# Mutants of a nanobody against the ATP synthase epsilon chain

Target, ATP synthase epsilon chain: MKKSFKLEIVTPIKTFSFDNVTYAKCPGVNGYFGIMKNHTNSIINLTDGIISVKTDKDEIKFSCSYGIADINSDSSDDIEDKVLLLVENAQELEK

Starting nanobody binder, numbered sequentially: QLQLVESGGGLVQAGGSLRLSCTASGSTRIMGWFRQGPGKEREFVAVIRIRGGITYYVDSVKGRFTISRDNAKNTLYLQMNSLKSEDTAVYYCAAIRSGASGSQLYWGKGTRVTVSS

Predicted structure:
């Protein structure tokens, strides 16, 4: 049984997709927040800052602009759990 | 391939109202509006998640703009009230469709809104 979820960072130009995310840290308007498997179904405003995406093998960071996080942990028959980060800009950062 | 057809832009006086429409050619997970003002970057305005109808707005439009959707017509609306000159922009409809191979973001061609003082 996996304690991971699918996450996508979606911009007008490009989509970054990650299949085995164990933890994501995002810049919310009220401070940074974390996303794990079974996070409550919610929509959260993002502000300028750093998105960190931790998989079972790696951690990747993006600078990002204002946007939203759509955290869908609903177990409906036709929809898989997925986190979408819709932002105006995202740039992968060097380690 | 999802197609998005926008309408409703125009010239309006400050304090006035305008209603934008966007018709999608198929099903979507999220729909929303972005805008790009003169000399500015494209910015988020409002989104609605199709399942559940949850909405989000940028702070500068809260209380003035209302996003809604007619599910039967696959049509997204943006009701814009109490318009200000700062709302002058090209407004873009955006939609996310999810499938087995991931999510895809689609954009409309935009509709121009000009708010005169």
């Amino acid at each position: 049984m996996k304690k991971s979820f699918k996450l996508e960072i979606v911009t007008p130009i490009k989509t970054f997709s990650f299949d085995n995310v164990t933890y994501a840290k995002c810049p919310g308007v009220n401070g940074y927040f974390g996303i794990m498997k079974n996070h409550t179904n919610s929509i959260i405003n993002l502000t300028d800052g750093i998105i960190s995406v931790k998989t079972d093998k790696d951690e990747i960071k993006f600078s990002c602009s204002y946007g939203i996080a759509d955290i869908n942990s609903d177990s409906s028959d036709d929809i898989e759990d997925k986190v979408l980060l819709l932002v105006e800009n995202a740039q992968e950062l060097e380690k | 391939q999802l197609q998005l057809v926008e309408s409703g832009g125009g010239l309006v006086q400050a304090g006035g109202s305008l209603r934008l429409s966007c018709t999608a050619s198929g099903s979507t997970r999220i729909m929303g509006w972005f805008r790009q003002g003169p000399g500015k970057e494209r910015e988020f305005v409002a989104v609605i998640r199709i399942r559940g109808g949850i909405t989000y707005y940028v702070d500068s439009v809260k209380g003035r703009f209302t996003i809604s959707r007619d599910n039967a017509k696959n049509t997204l609306y943006l009701q814009m009230n109490s318009l200000k000159s700062e709302d002058t922009a090209v407004y873009y409809c955006a939609a996310i469709r999810s499938g087995a191979s991931g999510s895809q973001l689609y954009w409309g061609k935009g509709t121009r809104v000009t708010v005169s003082s």

All structures and binding effects were computed rather than measured, and may be mistaken.

## Arg29 to Asp

Binder Arg29, which formed a salt bridge with target Asp70 and lay against Leu84 near Lys82, was changed to Asp. The mutant scored level with the starting design, which remained the reference. Asp29 made no lasting contact. Relief of repulsion from target Lys82 may have offset the lost bridge.

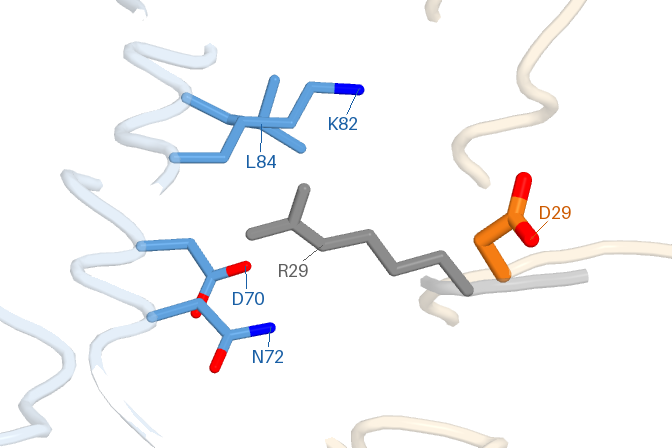
Binder Arg29 (gray) to Asp (orange), with target Asp70, Asn72, Lys82 and Leu84 (blue). Here and below, any dashes link polar atoms that lie close in one sampled model; the discussion ignores those that don't recur across predictions.

## Arg29 to Gly and Leu105 to Tyr

Gly replaced the same arginine, and Tyr replaced binder Leu105, which touched target Val10, Thr11 and Leu86. The predicted effect was neutral. Gly29 lost contact, while Tyr105 also reached target Pro12 and Val87, so a loss and a gain may have cancelled.

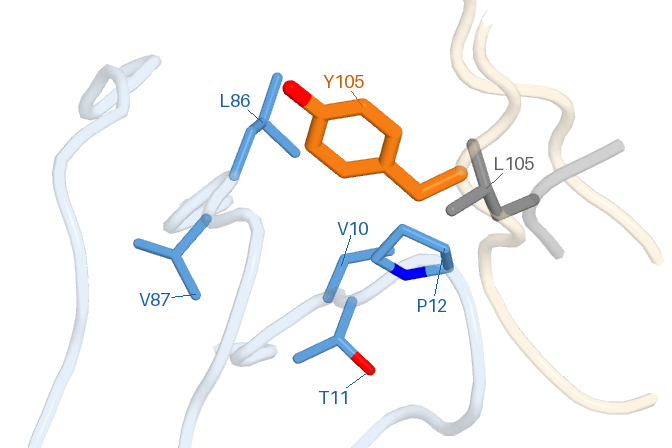
Binder Leu105 to Tyr, with target Val10, Pro12, Leu86 and Val87.

## Ser103 to Arg and Leu105 to Val

Binder Ser103, hydrogen-bonded to target Glu8, became Arg, and Leu105, beside target Val10 and Leu86, became Val. The mutant was predicted to bind worse. It could not be placed reliably on the target, leaving no contacts to explain the decline.

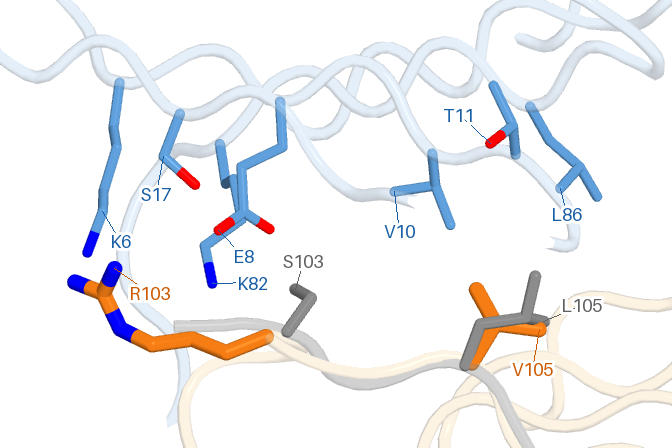
Binder Ser103 to Arg and Leu105 to Val, overlaid on the reference pose, with target Glu8, Val10 and Leu86.

## Arg51 to Asn and Ala100 to Tyr

Binder Arg51, which grazed target Ile79, became Asn, and Ala100, which had no stable partner, became Tyr. Predicted binding was essentially unchanged. Neither new residue engaged the target, suggesting that both positions were peripheral in this pose.

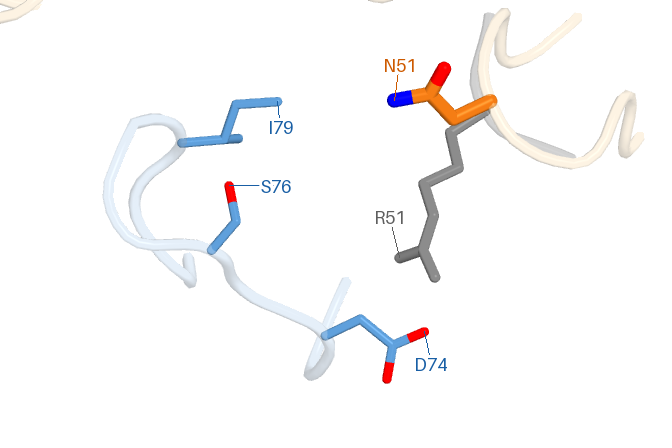
Binder Arg51 to Asn, with target Asp74, Ser76 and Ile79.

## Leu105 to Lys

Lys replaced binder Leu105 against target Val10, Thr11 and Leu86. This mutant scored about the same as the reference. Lys105 lay along target Val10 and Pro12 and hydrogen-bonded to the Thr11 backbone, which perhaps compensated for leaving Leu86.

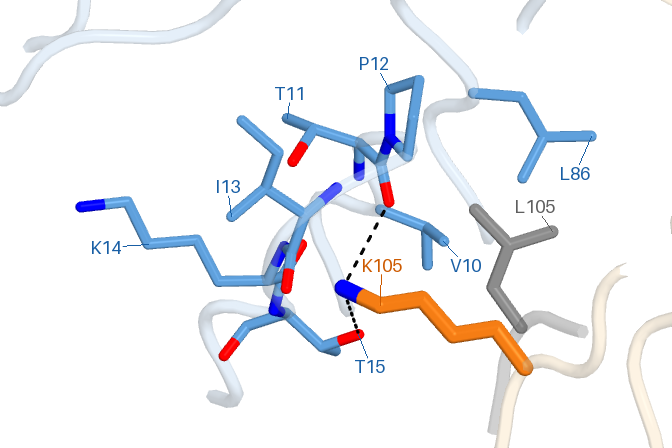
Binder Leu105 to Lys, with target Val10, Thr11, Pro12 and Leu86.

## Leu105 to Phe

On the same largely nonpolar patch, binder Leu105 was changed to Phe. The mutant outperformed the starting design in silico and became the reference. Phe105 covered target Val10, Thr11 and Pro12, while binder Phe34 and Arg42 gained contacts with target Tyr66. The broad ring probably fitted the patch more fully than leucine. The similar Tyr had brought no gain, but it carried a hydroxyl and came with a second mutation.

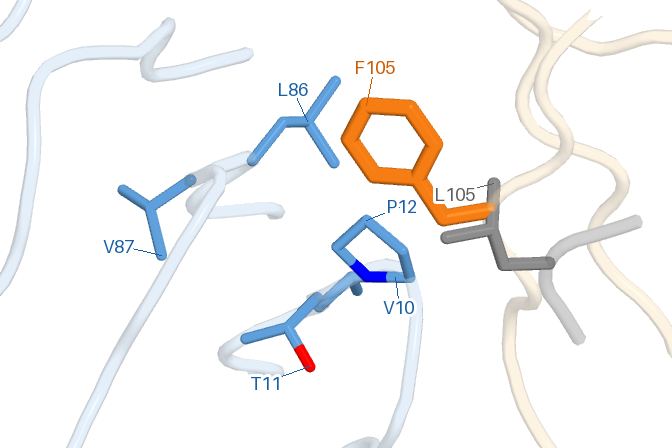
Binder Leu105 to Phe, with target Val10, Thr11, Pro12 and Leu86.

## Ala100 to Val and Phe105 to Trp

Binder Ala100, still without a partner, became Val, and Phe105, on target Val10, Thr11 and Pro12, became Trp. The predicted effect was positive, and both mutations were carried forward. Trp105 rested on target Leu86, and Val100 brushed target Ile79, Glu80 and Lys82. Binder Phe44 moved from target Ile68 to Tyr66, Gly67 and Leu86, while binder Phe34 and Arg42 released target Tyr66. Better burial of target Leu86 may have helped, although neither mutation was tested alone.

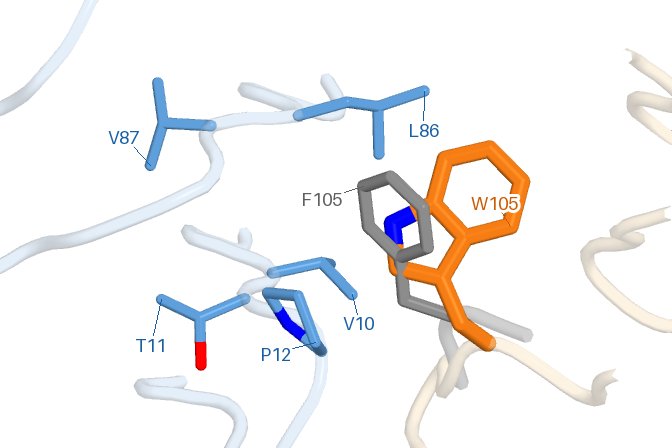
Binder Phe105 to Trp, with target Val10, Pro12 and Leu86.

## Arg29 to Asn and Gly99 to Lys

Binder Arg29 now formed salt bridges with target Asp70 and Glu80, bonded to the Glu80 and Lys82 backbones, and touched Leu84. It became Asn, while binder Gly99, whose backbone bonded to target Glu80, became Lys. The mutant scored below the reference. Asn29 held no contact, and Lys99 only skimmed target Lys82. Loss of the arginine's network, richer than in the starting design, was the likely cause.

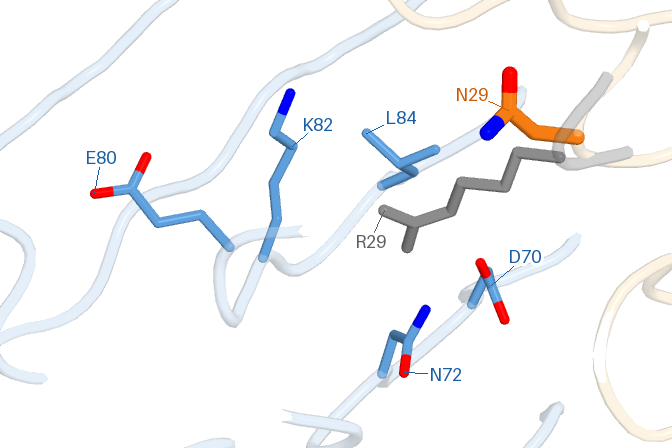
Binder Arg29 to Asn, with target Asp70, Glu80, Lys82 and Leu84.

## Gly102 to Ser

Ser replaced binder Gly102, which lightly touched target Glu8 and Lys82. No appreciable change in binding was predicted. Ser102 added only glancing contacts with target Thr15 and Ser17, apparently too slight to matter.

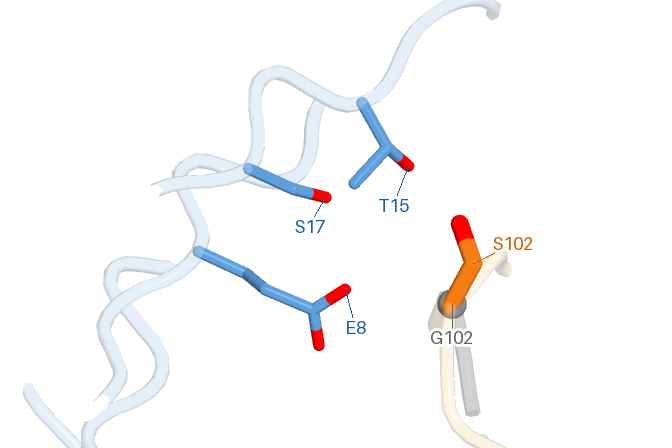
Binder Gly102 to Ser, with target Glu8, Thr15 and Ser17.

## Tyr56 to Arg and Ser103 to Arg

Arg replaced both binder Tyr56, which lay on target Asn45 and Ile68, and binder Ser103, which hydrogen-bonded to target Glu8, Thr15 and Lys82. The mutant was predicted to bind far worse. Arg56 turned to target Ile43. Arg103 formed a salt bridge with target Glu8 but sat near the positive Lys82. Repulsion, lost serine bonds and lost aromatic packing could each have contributed.

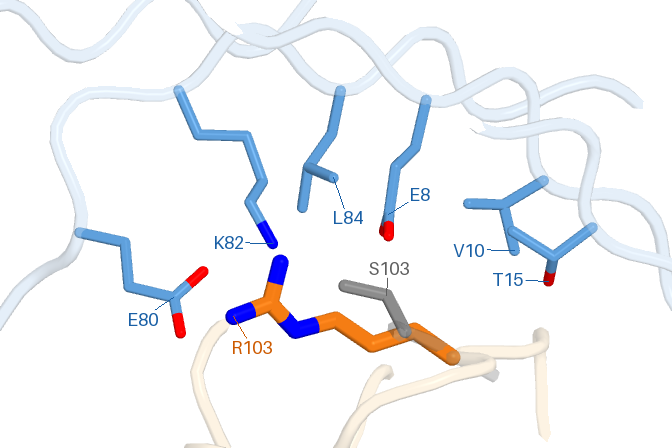
Binder Ser103 to Arg, with target Glu8, Thr15, Lys82 and Leu84.

## Arg51 to Tyr and Ser103 to Phe

Binder Arg51, by now salt-bridged to target Asp74, became Tyr, and Ser103, among target Glu8, Thr15 and Lys82, became Phe. The predicted effect was strongly negative. No dependable model of the complex emerged, although the result fitted the idea that position 103 tolerated bulk poorly.

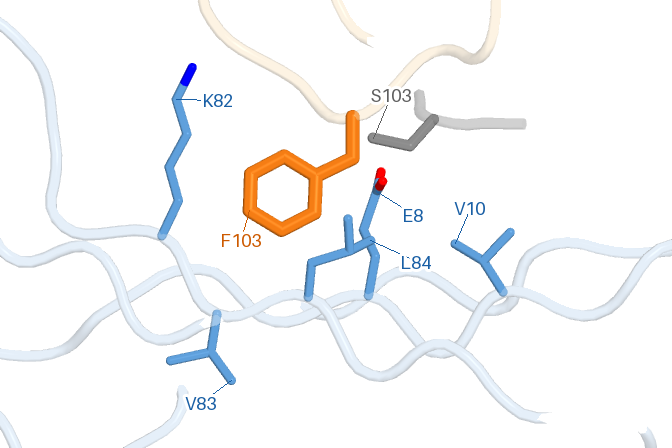
Binder Ser103 to Phe, with target Glu8, Val10, Lys82 and Leu84.

## Tyr56 to Pro and Gly99 to Trp

Pro replaced binder Tyr56 on target Asn45 and Ile68, and Trp replaced binder Gly99 beside target Glu80. This mutant scored far below the reference. Pro56 touched target Ile43, and Trp99 spread over the target stretch from Asp77 to Glu80, while binder Arg29 lost its bridge to target Glu80. Proline may have strained the backbone and sacrificed packing, or the indole may have disturbed the arginine's network.

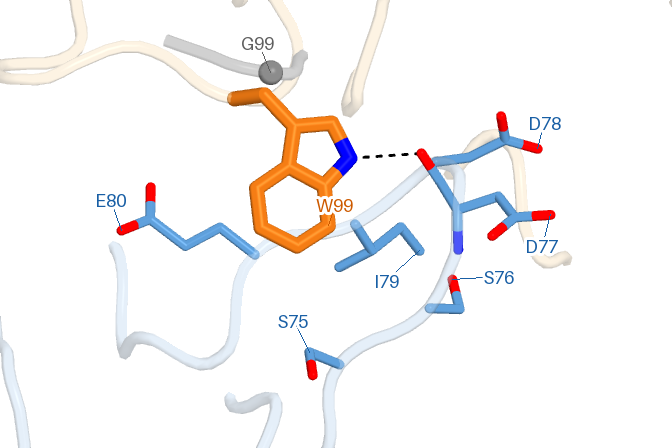
Binder Gly99 to Trp, with target Asp77, Asp78, Ile79 and Glu80.

## Arg29 to Ser and Val100 to Pro

Binder Arg29, paired with target Asp70 and Glu80, became Ser, and Val100, loosely beside target Ile79, Glu80 and Lys82, became Pro. In silico, the mutant underperformed by a wide margin. Neither new residue kept a contact, and the binder shifted on the target. Serine was presumably too short to stand in for arginine, and proline may have distorted the binder loop.

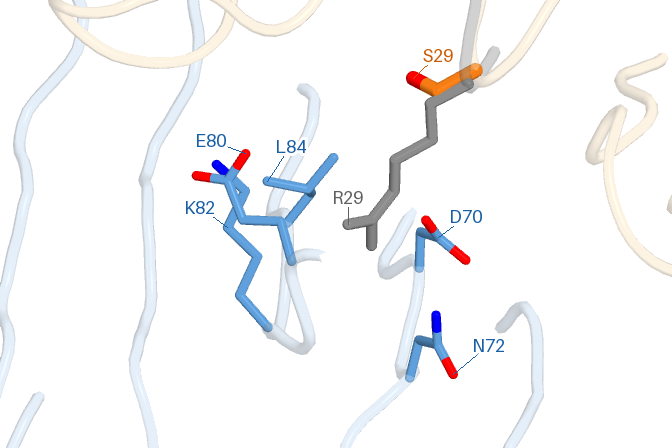
Binder Arg29 to Ser, with target Asp70, Glu80, Lys82 and Leu84.

## Arg29 to Leu and Arg51 to Leu

Leu replaced binder Arg29, the partner of target Asp70 and Glu80, and binder Arg51, the partner of target Asp74. Much worse binding was predicted. Leu29 merely grazed target Leu84, Leu51 found no partner, and binder Gly99 lost its bond to target Glu80. Nonpolar side chains probably left this acidic surface without complementary charge.

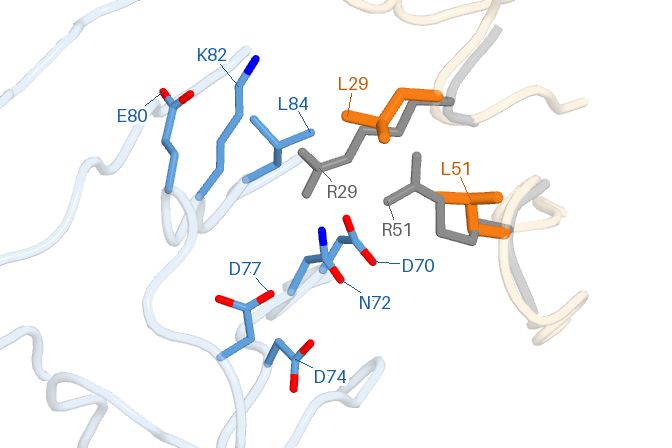
Binder Arg29 to Leu and Arg51 to Leu, with target Asp70, Asp74, Glu80 and Leu84.

## Gly99 to Lys and Gly102 to Ile

Binder Gly99, backbone-bonded to target Glu80, became Lys, and Gly102, in faint contact with target Glu8 and Lys82, became Ile. The mutant scored above the reference and replaced it. Lys99 kept the backbone bond and lay against target Ile79 and Glu80, while Ile102 settled on target Thr15. Binder Arg51 also gained a hydrogen bond to target Asn72. Replacing the glycines may have added packing and stiffened the loop, but their separate contributions were unresolved.

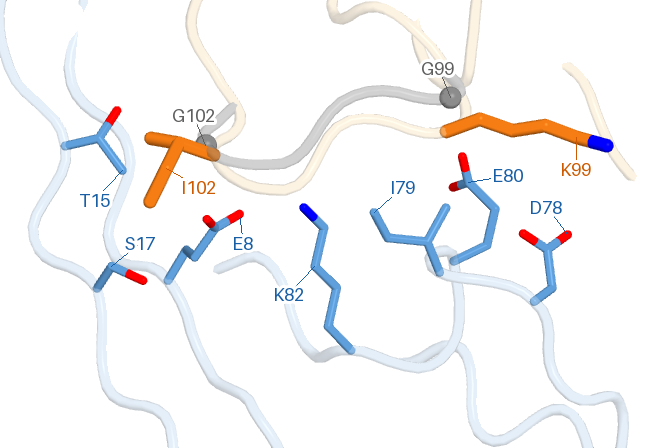
Binder Gly99 to Lys and Gly102 to Ile, with target Thr15, Ile79 and Glu80.

## Arg29 to Tyr and Arg51 to Ser

Binder Arg29, still bridging target Asp70 and Glu80, became Tyr, and Arg51, bonded to target Asn72 and Asp74, became Ser. The predicted effect was negative. Tyr29 hydrogen-bonded to target Asp70 and Asn72 and touched Leu84, whereas Ser51 scarcely reached target Asp77. Neutral hydrogen bonds apparently did not make up for the salt bridges.

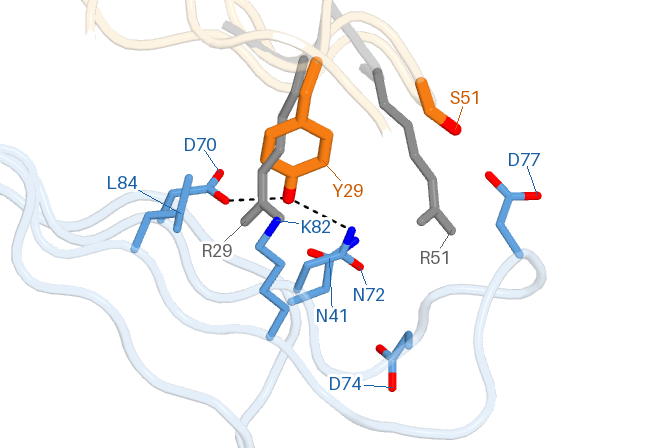
Binder Arg29 to Tyr and Arg51 to Ser, with target Asp70, Asn72, Asp74 and Asp77.

## Arg51 to Lys

Lys replaced binder Arg51 at target Asn72 and Asp74. The mutant performed on a par with the reference in silico, and Arg was retained. Lys51 lost the bond to target Asn72 but kept the Asp74 salt bridge, suggesting that positive charge was sufficient here.

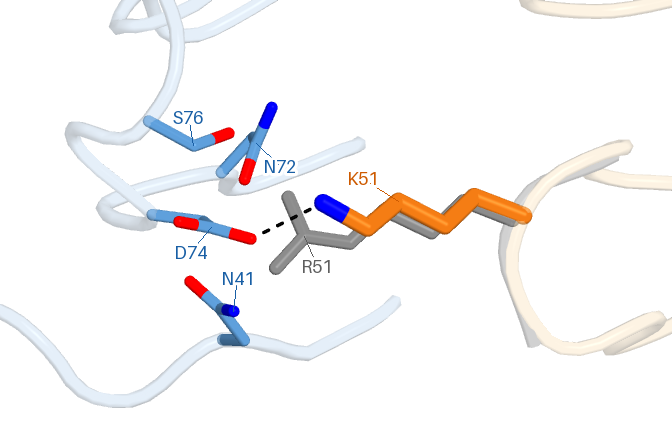
Binder Arg51 to Lys, with target Asn72 and Asp74.

## Val47 to Leu and Ser101 to Thr

Binder Val47, on target Ile68, became Leu, and Ser101, marginally touching target Glu8, Ile79 and Lys82, became Thr. The mutant was predicted to bind worse. Local contacts changed little and offered no clear explanation. Elsewhere, binder Ile30 left target Leu86 and binder Phe44 left target Val87, so the added bulk may have loosened nearby packing.

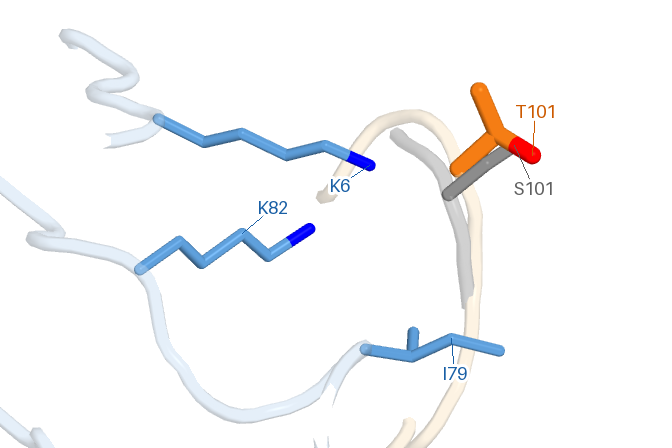
Binder Ser101 to Thr, with target Lys6, Ile79 and Lys82.

## The design with Gly99 to Lys, Ala100 to Val, Gly102 to Ile and Leu105 to Trp

The best design carried these four mutations. It was predicted to bind far better than the starting nanobody, and its interface was modelled with confidence.

Final sequence: QLQLVESGGGLVQAGGSLRLSCTASGSTRIMGWFRQGPGKEREFVAVIRIRGGITYYVDSVKGRFTISRDNAKNTLYLQMNSLKSEDTAVYYCAAIRSKVSISQWYWGKGTRVTVSS

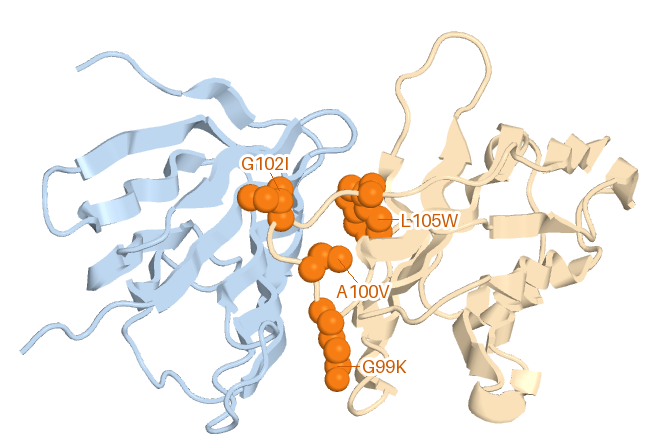
The final complex, with the target pale blue, the binder pale orange and side chains differing from the start as orange spheres.

The predictions favored positive charge facing the target's acidic residues: binder Arg29 at target Asp70 and Glu80, and Arg or Lys at binder position 51 near target Asp74. Both positions tolerated replacement in the starting design and seemed to matter once their networks had formed. Binder Arg49, never varied, also paired with target Asp70.

They also favored Phe or Trp at binder position 105, on the nonpolar patch around target Val10 and Leu86, with binder Val47 and Tyr56 retained against target Ile68. The preferred binder loop combined a small, hydrogen-bonding Ser103 at target Glu8 and Lys82 with a long Lys99 along target Ile79 and Glu80, and nonpolar Val100 and Ile102 by target Lys82 and Thr15.

The predictions argued against removing binder Arg29 from the developed interface, bulk at position 103, and loss of the Tyr56 ring. Binder Trp99, Pro100 and the Leu47 and Thr101 pair also appeared only in poorer mutants. All of these cautions came from double mutants, so the cost of each mutation remained an inference.